The antibody Fv covered a mostly helical surface of a DUF2521 domain-containing protein from Bacillaceae, where aromatic and aliphatic side chains lay among histidines and charged residues. The structures here were modeled rather than measured, so every effect on binding is a prediction too.

The target, possibly one domain of the full protein: MNVITTFEDRRRKKQWNFERQVLRKLSLSKIRGYIHMHFPSVFEKHQKLGSSFAEDACIDFAIDAYLLGAEFSRFGYYGETEVLVRRRCQEEYNEQINHLYDQLSGWLFKYEQDDHFFALCESFILFWWEKGFQEGEKRYRMKLN

The starting Fv: VH: EVQLQESGPSLVKPSQTLSLTCSVTGDSTKNDIISWIRKFPGNKLEYMGYIYDEDYPEYHPSLKSRISITRDTSKNQYYLQLNSVTTEDTATYYCASLNKLVWGAGTTVTVSS VL: DIVLTQSPATLSVTPGDSVSLSCRASQSVGVHLHWYQQKSHESPRLLIKYASILESGIPSRFSGSGSGTDFTLSINSVETEDFGMYFCQQAFSFPPTFGGGTKLEIK

The two are predicted to dock like this:
């Protein structure tokens, strides 16, 4: 147990350090700005108690998408296209889209819940996934150079 | 409904600083994203930058070294400064809300000796 | 930056004609594409938001379609008040960018 346990502890610490480094480039204010540009139907029409909860949820989804992109960015650095890399995490990527849609649809009027709004959720997750992927690739490039 | 109006000089000399004000009235909120956009002769539109809430502004990379966007929340006003202008900065300048998709009336600025 | 290419640059038509204006993005913008009209000496006016949603107060002869990289603004039976410049704008990624515009003019 000794050597194997120590190796796994160092691997977890390396993963934590990597995530910390890529998160340094992430600004909560930029995430909030993007949320309000991206989902005006949720935030401009709903000034009731729940709008801060919706914003907090969007922030969490943006961070999670960003970290997912960064986690898989090594495959992009080694030559795979973004499309191929996303297929490696397709199940979790799609779950993030579905969970975001489910979370936000509770704040919409009935006539605003449609395939168009689902496409907004898809593009939100894609945007932050790509940002994390790009920052993770940059991190790998800096370490090898 | 929100209304935006630009104000400032119509003529600025080369090498000076262009200073413009955007006054926002109506149903504005703290979550509004106010930006500056300019239209050159020939109808080309250029996004210059934006400011959101208490964060620092975000600028187009080509302008980063000479642009400043600031705000005064008590007056609901937003300010553009563009340093070291040249005749190439002659344009109609707009402020706009990126989240509400509403534009101000625009103000034409000529940079000339 | 995401480049938006509008075509044609100029479209000469007679009132009553139906026209289509194209906007192509250098990468996918999903449905985050807006269409504006700008007449001489006026500020831009929002026509279509999110590729296909008609803005309140805009005549129903205007419509938008597309997603991803290829977008179309359609005007069914052009009226004399419709002549002017038309711009597309993407709001998918910072910075927002604009197309070069299409001038709709009388033949």
């Amino acid at each position: 147990m000794n050597v194997i346990t120590t190796f796994e502890d160092r691997r977890r610490k390396k993963q934590w350090n990597f995530e910390r480094q890529v998160l340094r480039k992430l600004s909560l204010s930029k995430i909030r700005g993007y949320i309000h540009m991206h989902f005006p139907s949720v935030f401009e029409k709903h000034q009731k108690l729940g709008s801060s909860f919706a914003e907090d949820a969007c922030i969490d989804f943006a961070i999670d998408a960003y970290l997912l992109g960064a986690e898989f960015s090594r495959f992009g650095y080694y030559g795979e296209t973004e499309v191929l890399v996303r297929r490696r995490c397709q199940e979790e990527y799609n779950e993030q889209i579905n969970h975001l849609y489910d979370q936000l649809s509770g704040w919409l009027f009935k006539y605003e819940q449609d395939d168009h709004f689902f496409a907004l959720c898809e593009s939100f997750i894609l945007f932050w996934w790509e940002k994390g992927f790009q920052e993770g690739e940059k991190r790998y490039r800096m370490k090898l150079n | 409904e929100v209304q935006l109006q630009e104000s400032g000089p119509s003529l600025v000399k080369p090498s000076q600083t262009l200073s413009l004000t955007c006054s926002v009235t109506g149903d504005s909120t703290k979550n509004d994203i106010i930006s500056w956009i300019r239209k050159f002769p020939g109808n080309k539109l250029e996004y210059m930058g934006y400011i959101y809430d208490e964060d620092y502004p975000e600028y187009h990379p080509s302008l980063k070294s000479r642009i400043s966007i600031t705000r005064d929340t008590s007056k609901n006003q937003y300010y553009l400064q563009l340093n070291s202008v040249t005749t190439e900065d002659t344009a109609t300048y707009y402020c706009a809300s990126l989240n509400k998709l509403v534009w101000g009336a625009g103000t034409t600025v000529t940079v000339s000796s | 930056d995401i480049v938006l290419t509008q075509s044609p640059a100029t479209l000469s038509v007679t009132p009553g004609d139906s026209v289509s204006l194209s906007c192509r993005a250098s990468q996918s913008v999903g449905v985050h594409l807006h269409w504006y009209q700008q007449k001489s000496h006026e500020s831009p006016r929002l026509l279509i938001k999110y590729a296909s949603i008609l803005e309140s107060g805009i005549p129903s002869r205007f419509s938008g379609s597309g997603s991803g990289t290829d977008f179309t603004l359609s005007i069914n039976s052009v009226e004399t008040e419709d002549f002017g410049m038309y711009f597309c704008q993407q709001a998918f990624s910072f910075p927002p960018t604009f197309g070069g515009g299409t001038k709709l003019e009388i033949k």

Binder residues carry the prefix H: (heavy chain) or L: (light chain), and target residues carry none, so H36 is a target histidine. Numbering is sequential along each chain. Each step mutated the parent sequence, meaning the best design up to that point.

The first step changed I to L at position H:33, in CDR-H1, where the isoleucine lay against G33, H36 and M37. Predicted affinity was higher, and the mutation was kept. Leucine touched the same residues, while L:V31 lost contact with H116. Moving the branch away from the backbone may have eased the fit against the helix, but the contacts alone did not explain the gain.

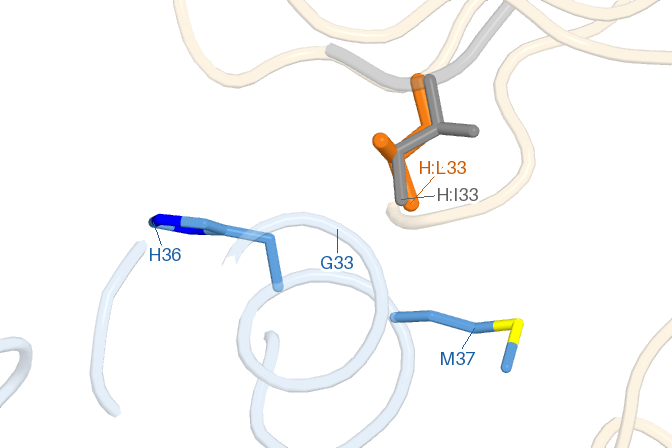
I to L at position H:33 beside G33, H36 and M37, with the old side chain gray, the new one orange and target residues blue. In every panel, a dashed line is a polar contact in that particular model; the text counts only contacts that most of the models share.

The next step paired T to V at position H:29 with G to Q at position L:30, in CDR-H1 and CDR-L1. Neither original residue touched the target consistently. The pair was expected to reduce affinity and was dropped. The glutamine reached S123 and L126, while the valine made no lasting contact. H:Y52 gained a hydrogen bond to H36, but H:E58 lost its salt bridge to K30. That loss may have mattered, though this step could not assign it to either mutation.

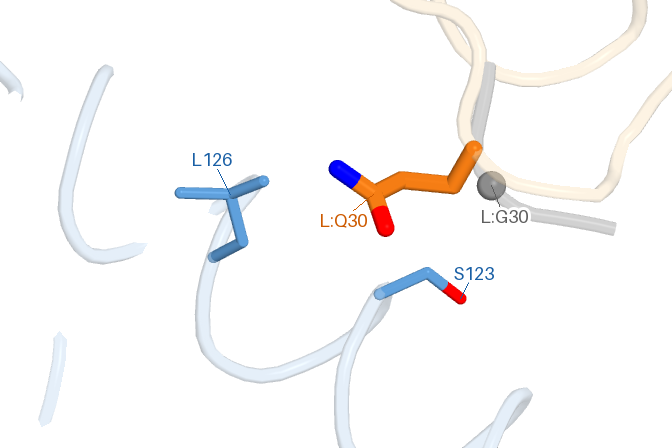
G to Q at position L:30, with S123 and L126.

E to D at position H:54 shortened a CDR-H2 side chain that had no regular contact with the target. Predicted affinity was much lower, and the parent sequence stayed. The variant could not be placed reliably on the target. Aspartate holds the same charge closer to the backbone and might have disturbed the loop, but no contact accounted for the result.

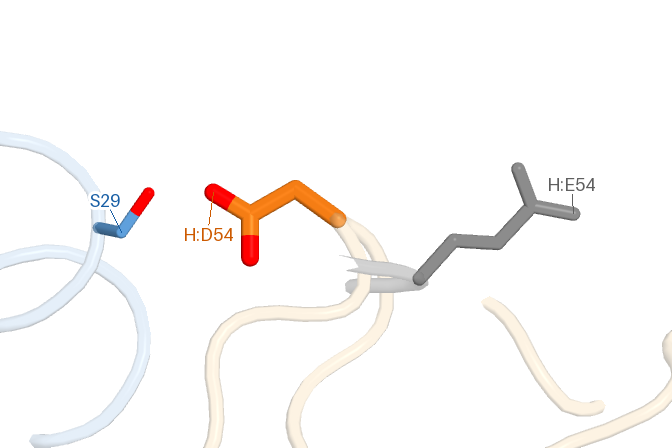
E to D at position H:54 near S29, with the variant laid onto the parent's pose.

G to Q at position L:30 was then tested alone, again replacing a glycine with no stable contact. This was expected to enhance affinity, and it joined the parent sequence. Glutamine lay against S123 and L126, H:Y52 gained its hydrogen bond to H36, and L:H32 lost one to H38. The longer side chain probably covered helix surface that glycine had left open. The K30 salt bridge survived, pointing to the valine at H:29 as the liability in the earlier pair.

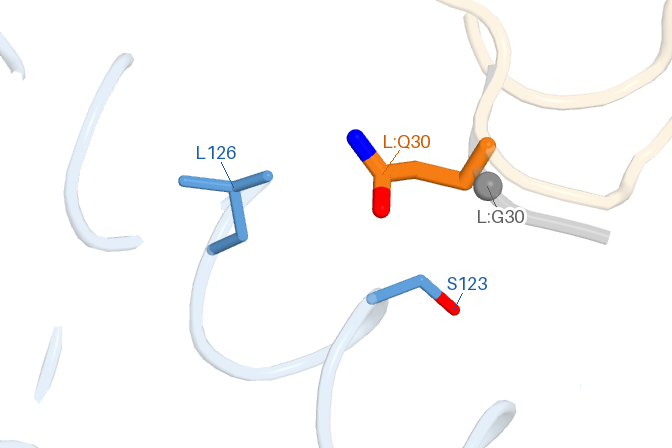
The single mutation G to Q at position L:30, beside S123 and L126.

Another step combined L to F at position H:98, in CDR-H3, with Y to F at position L:50, in CDR-L2. The leucine had grazed M37, and the tyrosine had rested on H116 and L120. Predicted affinity fell sharply, so both mutations were discarded. The model gave no dependable binding arrangement. A rigid ring may have crowded the space near M37, or the tyrosine's hydroxyl may have been missed, but the effects could not be separated.

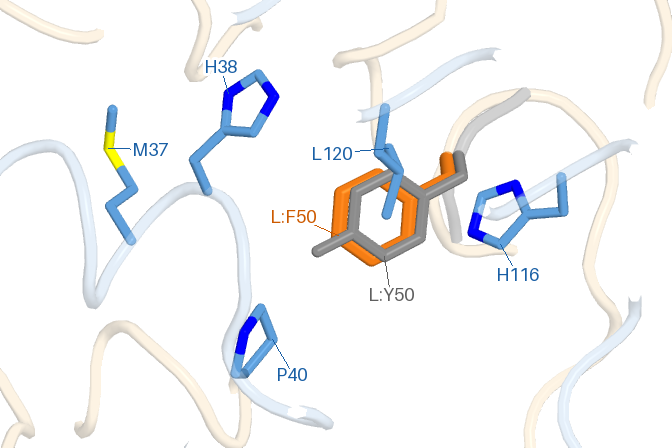
Y to F at position L:50 with M37, H38, P40, H116 and L120, the variant laid onto the parent's pose.

I to N at position L:53 put a small polar amide in place of a CDR-L2 side chain that leaned on H116. The mutation was expected to reduce affinity greatly and was not kept. The variant's position on the target was uncertain, which left no trustworthy contacts to explain so large a drop.

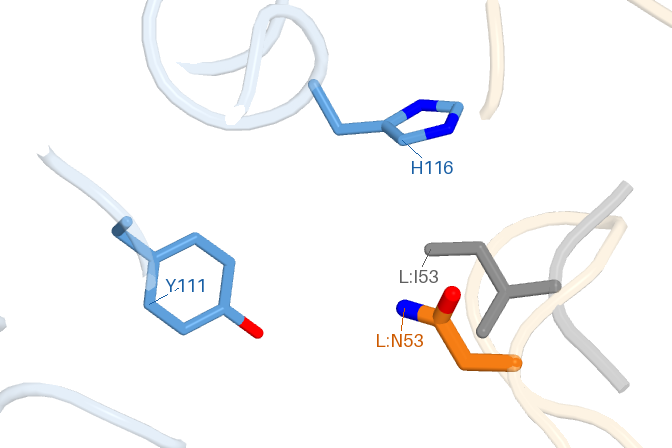
I to N at position L:53, with Y111 and H116.

In CDR-L3, S to D at position L:93 replaced a serine that only brushed F127. Predicted affinity rose, and the variant became the parent sequence. Aspartate made fuller contact with F127, a hydrogen bond to Y34 and a salt bridge to K131. The backbone hydrogen bond of L:F92 moved from Y34 to H38, and H:L98 settled against M37. The gain plausibly came from a larger side chain reaching both the ring of F127 and the polar groups around it.

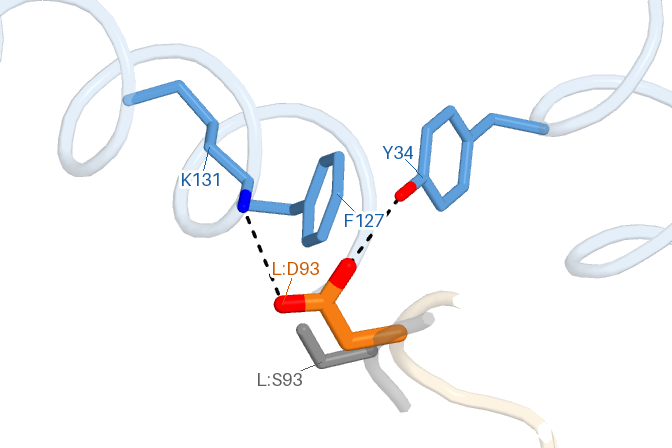
S to D at position L:93, with Y34, F127 and K131.

The following step made Y to V at position L:50 and D to Y at position L:93. The outgoing tyrosine had touched H116 and L120, and the aspartate had engaged Y34, F127 and K131. Together the mutations were expected to enhance affinity, and both were carried forward. Valine sat against P40 and L120. The new tyrosine kept the F127 contact and hydrogen-bonded to E130, giving up the links to Y34 and K131, and L:F94 lost a backbone hydrogen bond to Y34.

In CDR-H3, H:N99 gained contact with H36, a backbone-to-backbone hydrogen bond with S41 and a hydrogen bond to E44. A smaller residue at L:50 may have let the Fv settle closer to this target loop, although neither mutation could be credited alone.

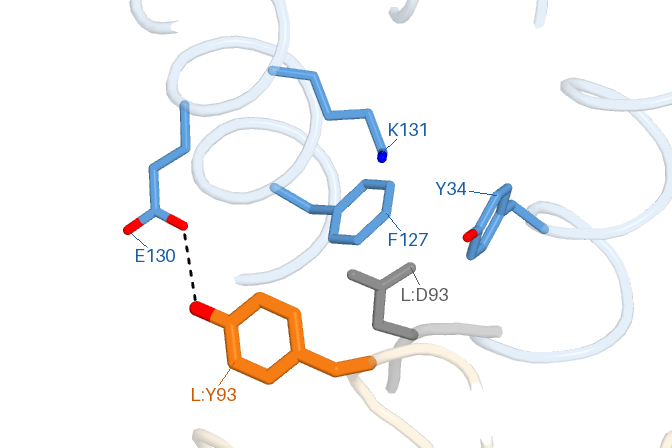
D to Y at position L:93, with Y34, F127, E130 and K131.

S to T at position L:52 added a methyl group to a CDR-L2 serine that hydrogen-bonded to H116. Predicted affinity was about the same, and the parent sequence was retained. Threonine made the same bond, and its methyl apparently found nothing useful to touch.

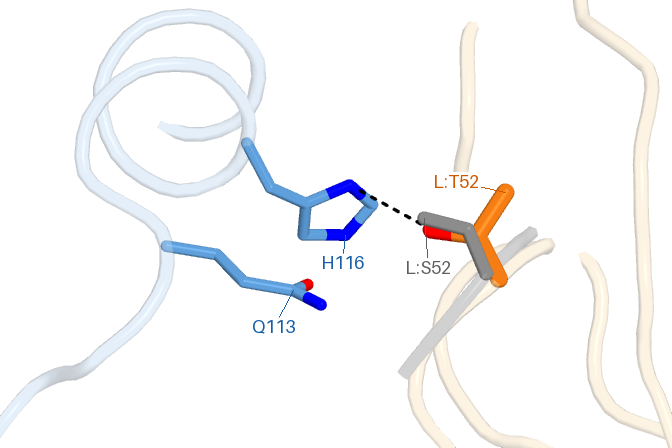
S to T at position L:52, with Q113 and H116.

F to W at position L:94 enlarged a CDR-L3 ring that rested against Y34. Little change in affinity was expected, so phenylalanine stayed. Tryptophan also met Y34 without finding another partner, suggesting that either ring sufficed. Elsewhere, H:N31 lost contact with H36 and H:L33 with G33, while H:D32 moved away from the like-charged E44.

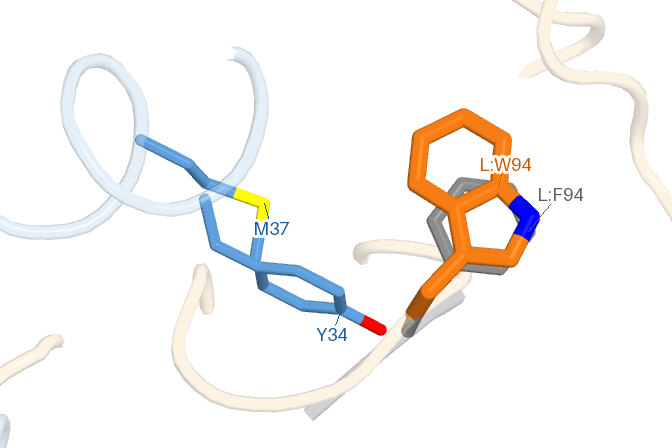
F to W at position L:94, with Y34 and M37.

L to V at position H:33 came with I to D at position L:53. The leucine had covered G33, H36 and M37, and the isoleucine had touched H116. Predicted affinity hardly moved, and neither mutation was adopted. Valine reached only H36, and aspartate just skimmed H116. L:P96 picked up M37, perhaps compensating, while H:N99 lost its bond to E44. Since aspartate was tolerated in this setting, the earlier asparagine result could not be read as a simple need for a hydrophobic residue at L:53.

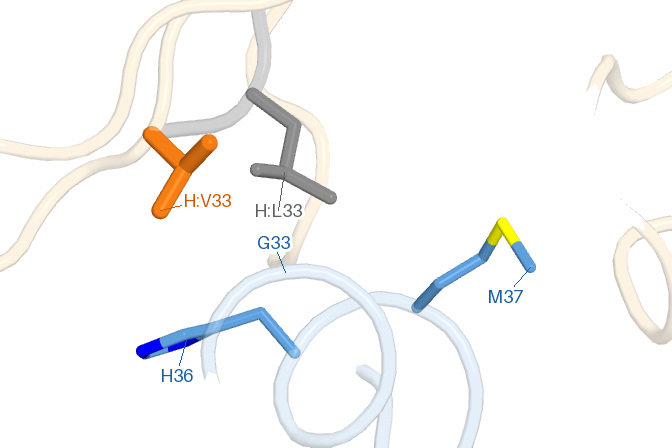
L to V at position H:33, with G33, H36 and M37.

Y to D at position H:50 exchanged a CDR-H2 ring, in marginal contact with G33, for a short acid. Predicted affinity was far lower, and the mutation was rejected. No reliable complex emerged. The tyrosine may have supported neighboring binder residues, in which case aspartate would have left a gap and a poorly solvated charge.

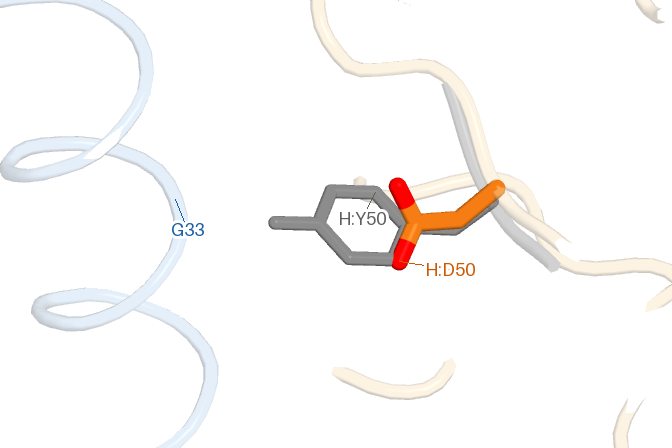
Y to D at position H:50 near G33, with the variant laid onto the parent's pose.

A further step removed two hydroxyls, through Y to F at position H:56 and Y to F at position L:93. The first tyrosine, in CDR-H2, had lain against S29, and the second had touched F127 and bonded to E130. Affinity was expected to stay about level, and the parent sequence stood. Both rings kept their packing partners. The E130 bond disappeared, while L:F94 regained its backbone bond to Y34 and L:P96 met M37. The rings therefore seemed to matter more than their hydroxyls.

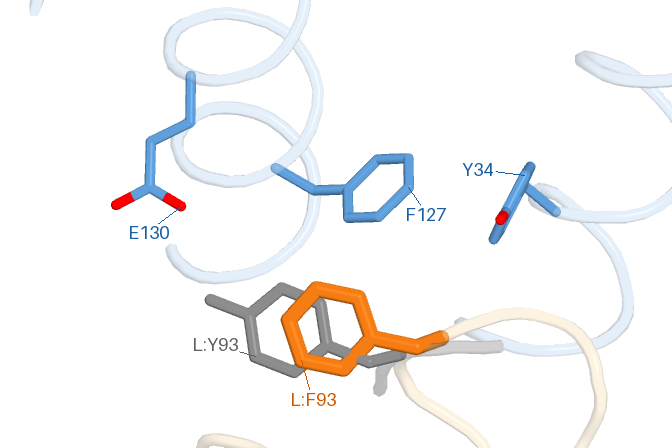
Y to F at position L:93, with Y34, F127 and E130.

S to A at position L:52 and I to V at position L:53 trimmed two neighbors of H116, the serine having hydrogen-bonded to it and the isoleucine having leaned on it. Predicted affinity was essentially unchanged, and the pair was set aside. Valine held the contact, alanine only grazed the histidine, and H:N99 lost its bond to E44. Neither hydrogen bond appeared essential.

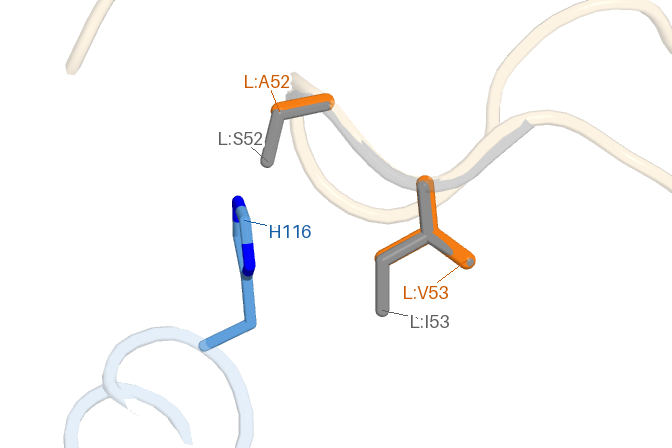
I to V at position L:53 and S to A at position L:52, with H116.

The best design overall carried I to L at position H:33, G to Q at position L:30, Y to V at position L:50 and S to Y, by way of D, at position L:93. Its predicted affinity was much higher than that of the starting Fv, and its interface was modeled with confidence.

Its sequence: VH: EVQLQESGPSLVKPSQTLSLTCSVTGDSTKNDLISWIRKFPGNKLEYMGYIYDEDYPEYHPSLKSRISITRDTSKNQYYLQLNSVTTEDTATYYCASLNKLVWGAGTTVTVSS VL: DIVLTQSPATLSVTPGDSVSLSCRASQSVQVHLHWYQQKSHESPRLLIKVASILESGIPSRFSGSGSGTDFTLSINSVETEDFGMYFCQQAFYFPPTFGGGTKLEIK

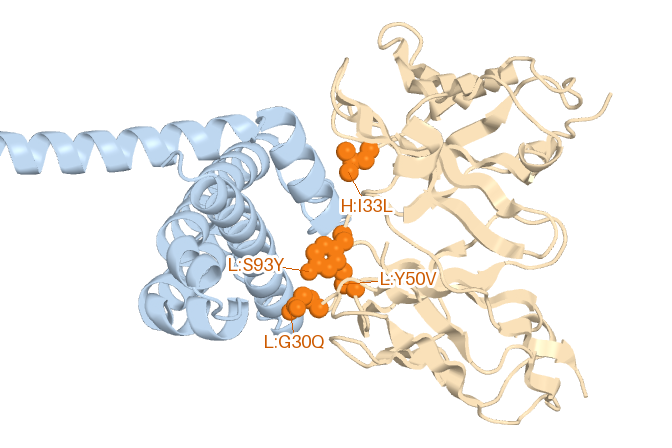
The whole final complex, with the target pale blue, the binder pale orange and side chains that differ from the start shown as orange spheres.

For this target, the predictions favored leucine at H:33 over G33, H36 and M37, glutamine at L:30 reaching S123 and L126, and aromatic rings at L:92, L:93 and L:94 against H38, F127 and Y34. Valine at L:50, beside P40 and L120, was favored together with tyrosine at L:93. The best design also held H:Y52 against R32 and H36, H:E58 paired with K30, and H:N99 bonded to S41 and E44. Extra bulk at L:52 or L:94 brought no predicted benefit, and the side-chain hydrogen bonds to H116 and E130 looked dispensable.

The predictions argued against aspartate at H:50 or H:54, asparagine at L:53, phenylalanines at H:98 and L:50 together, and probably valine at H:29. Several of those positions had little or no contact with the target, so a lack of contacts did not make a residue safe to change.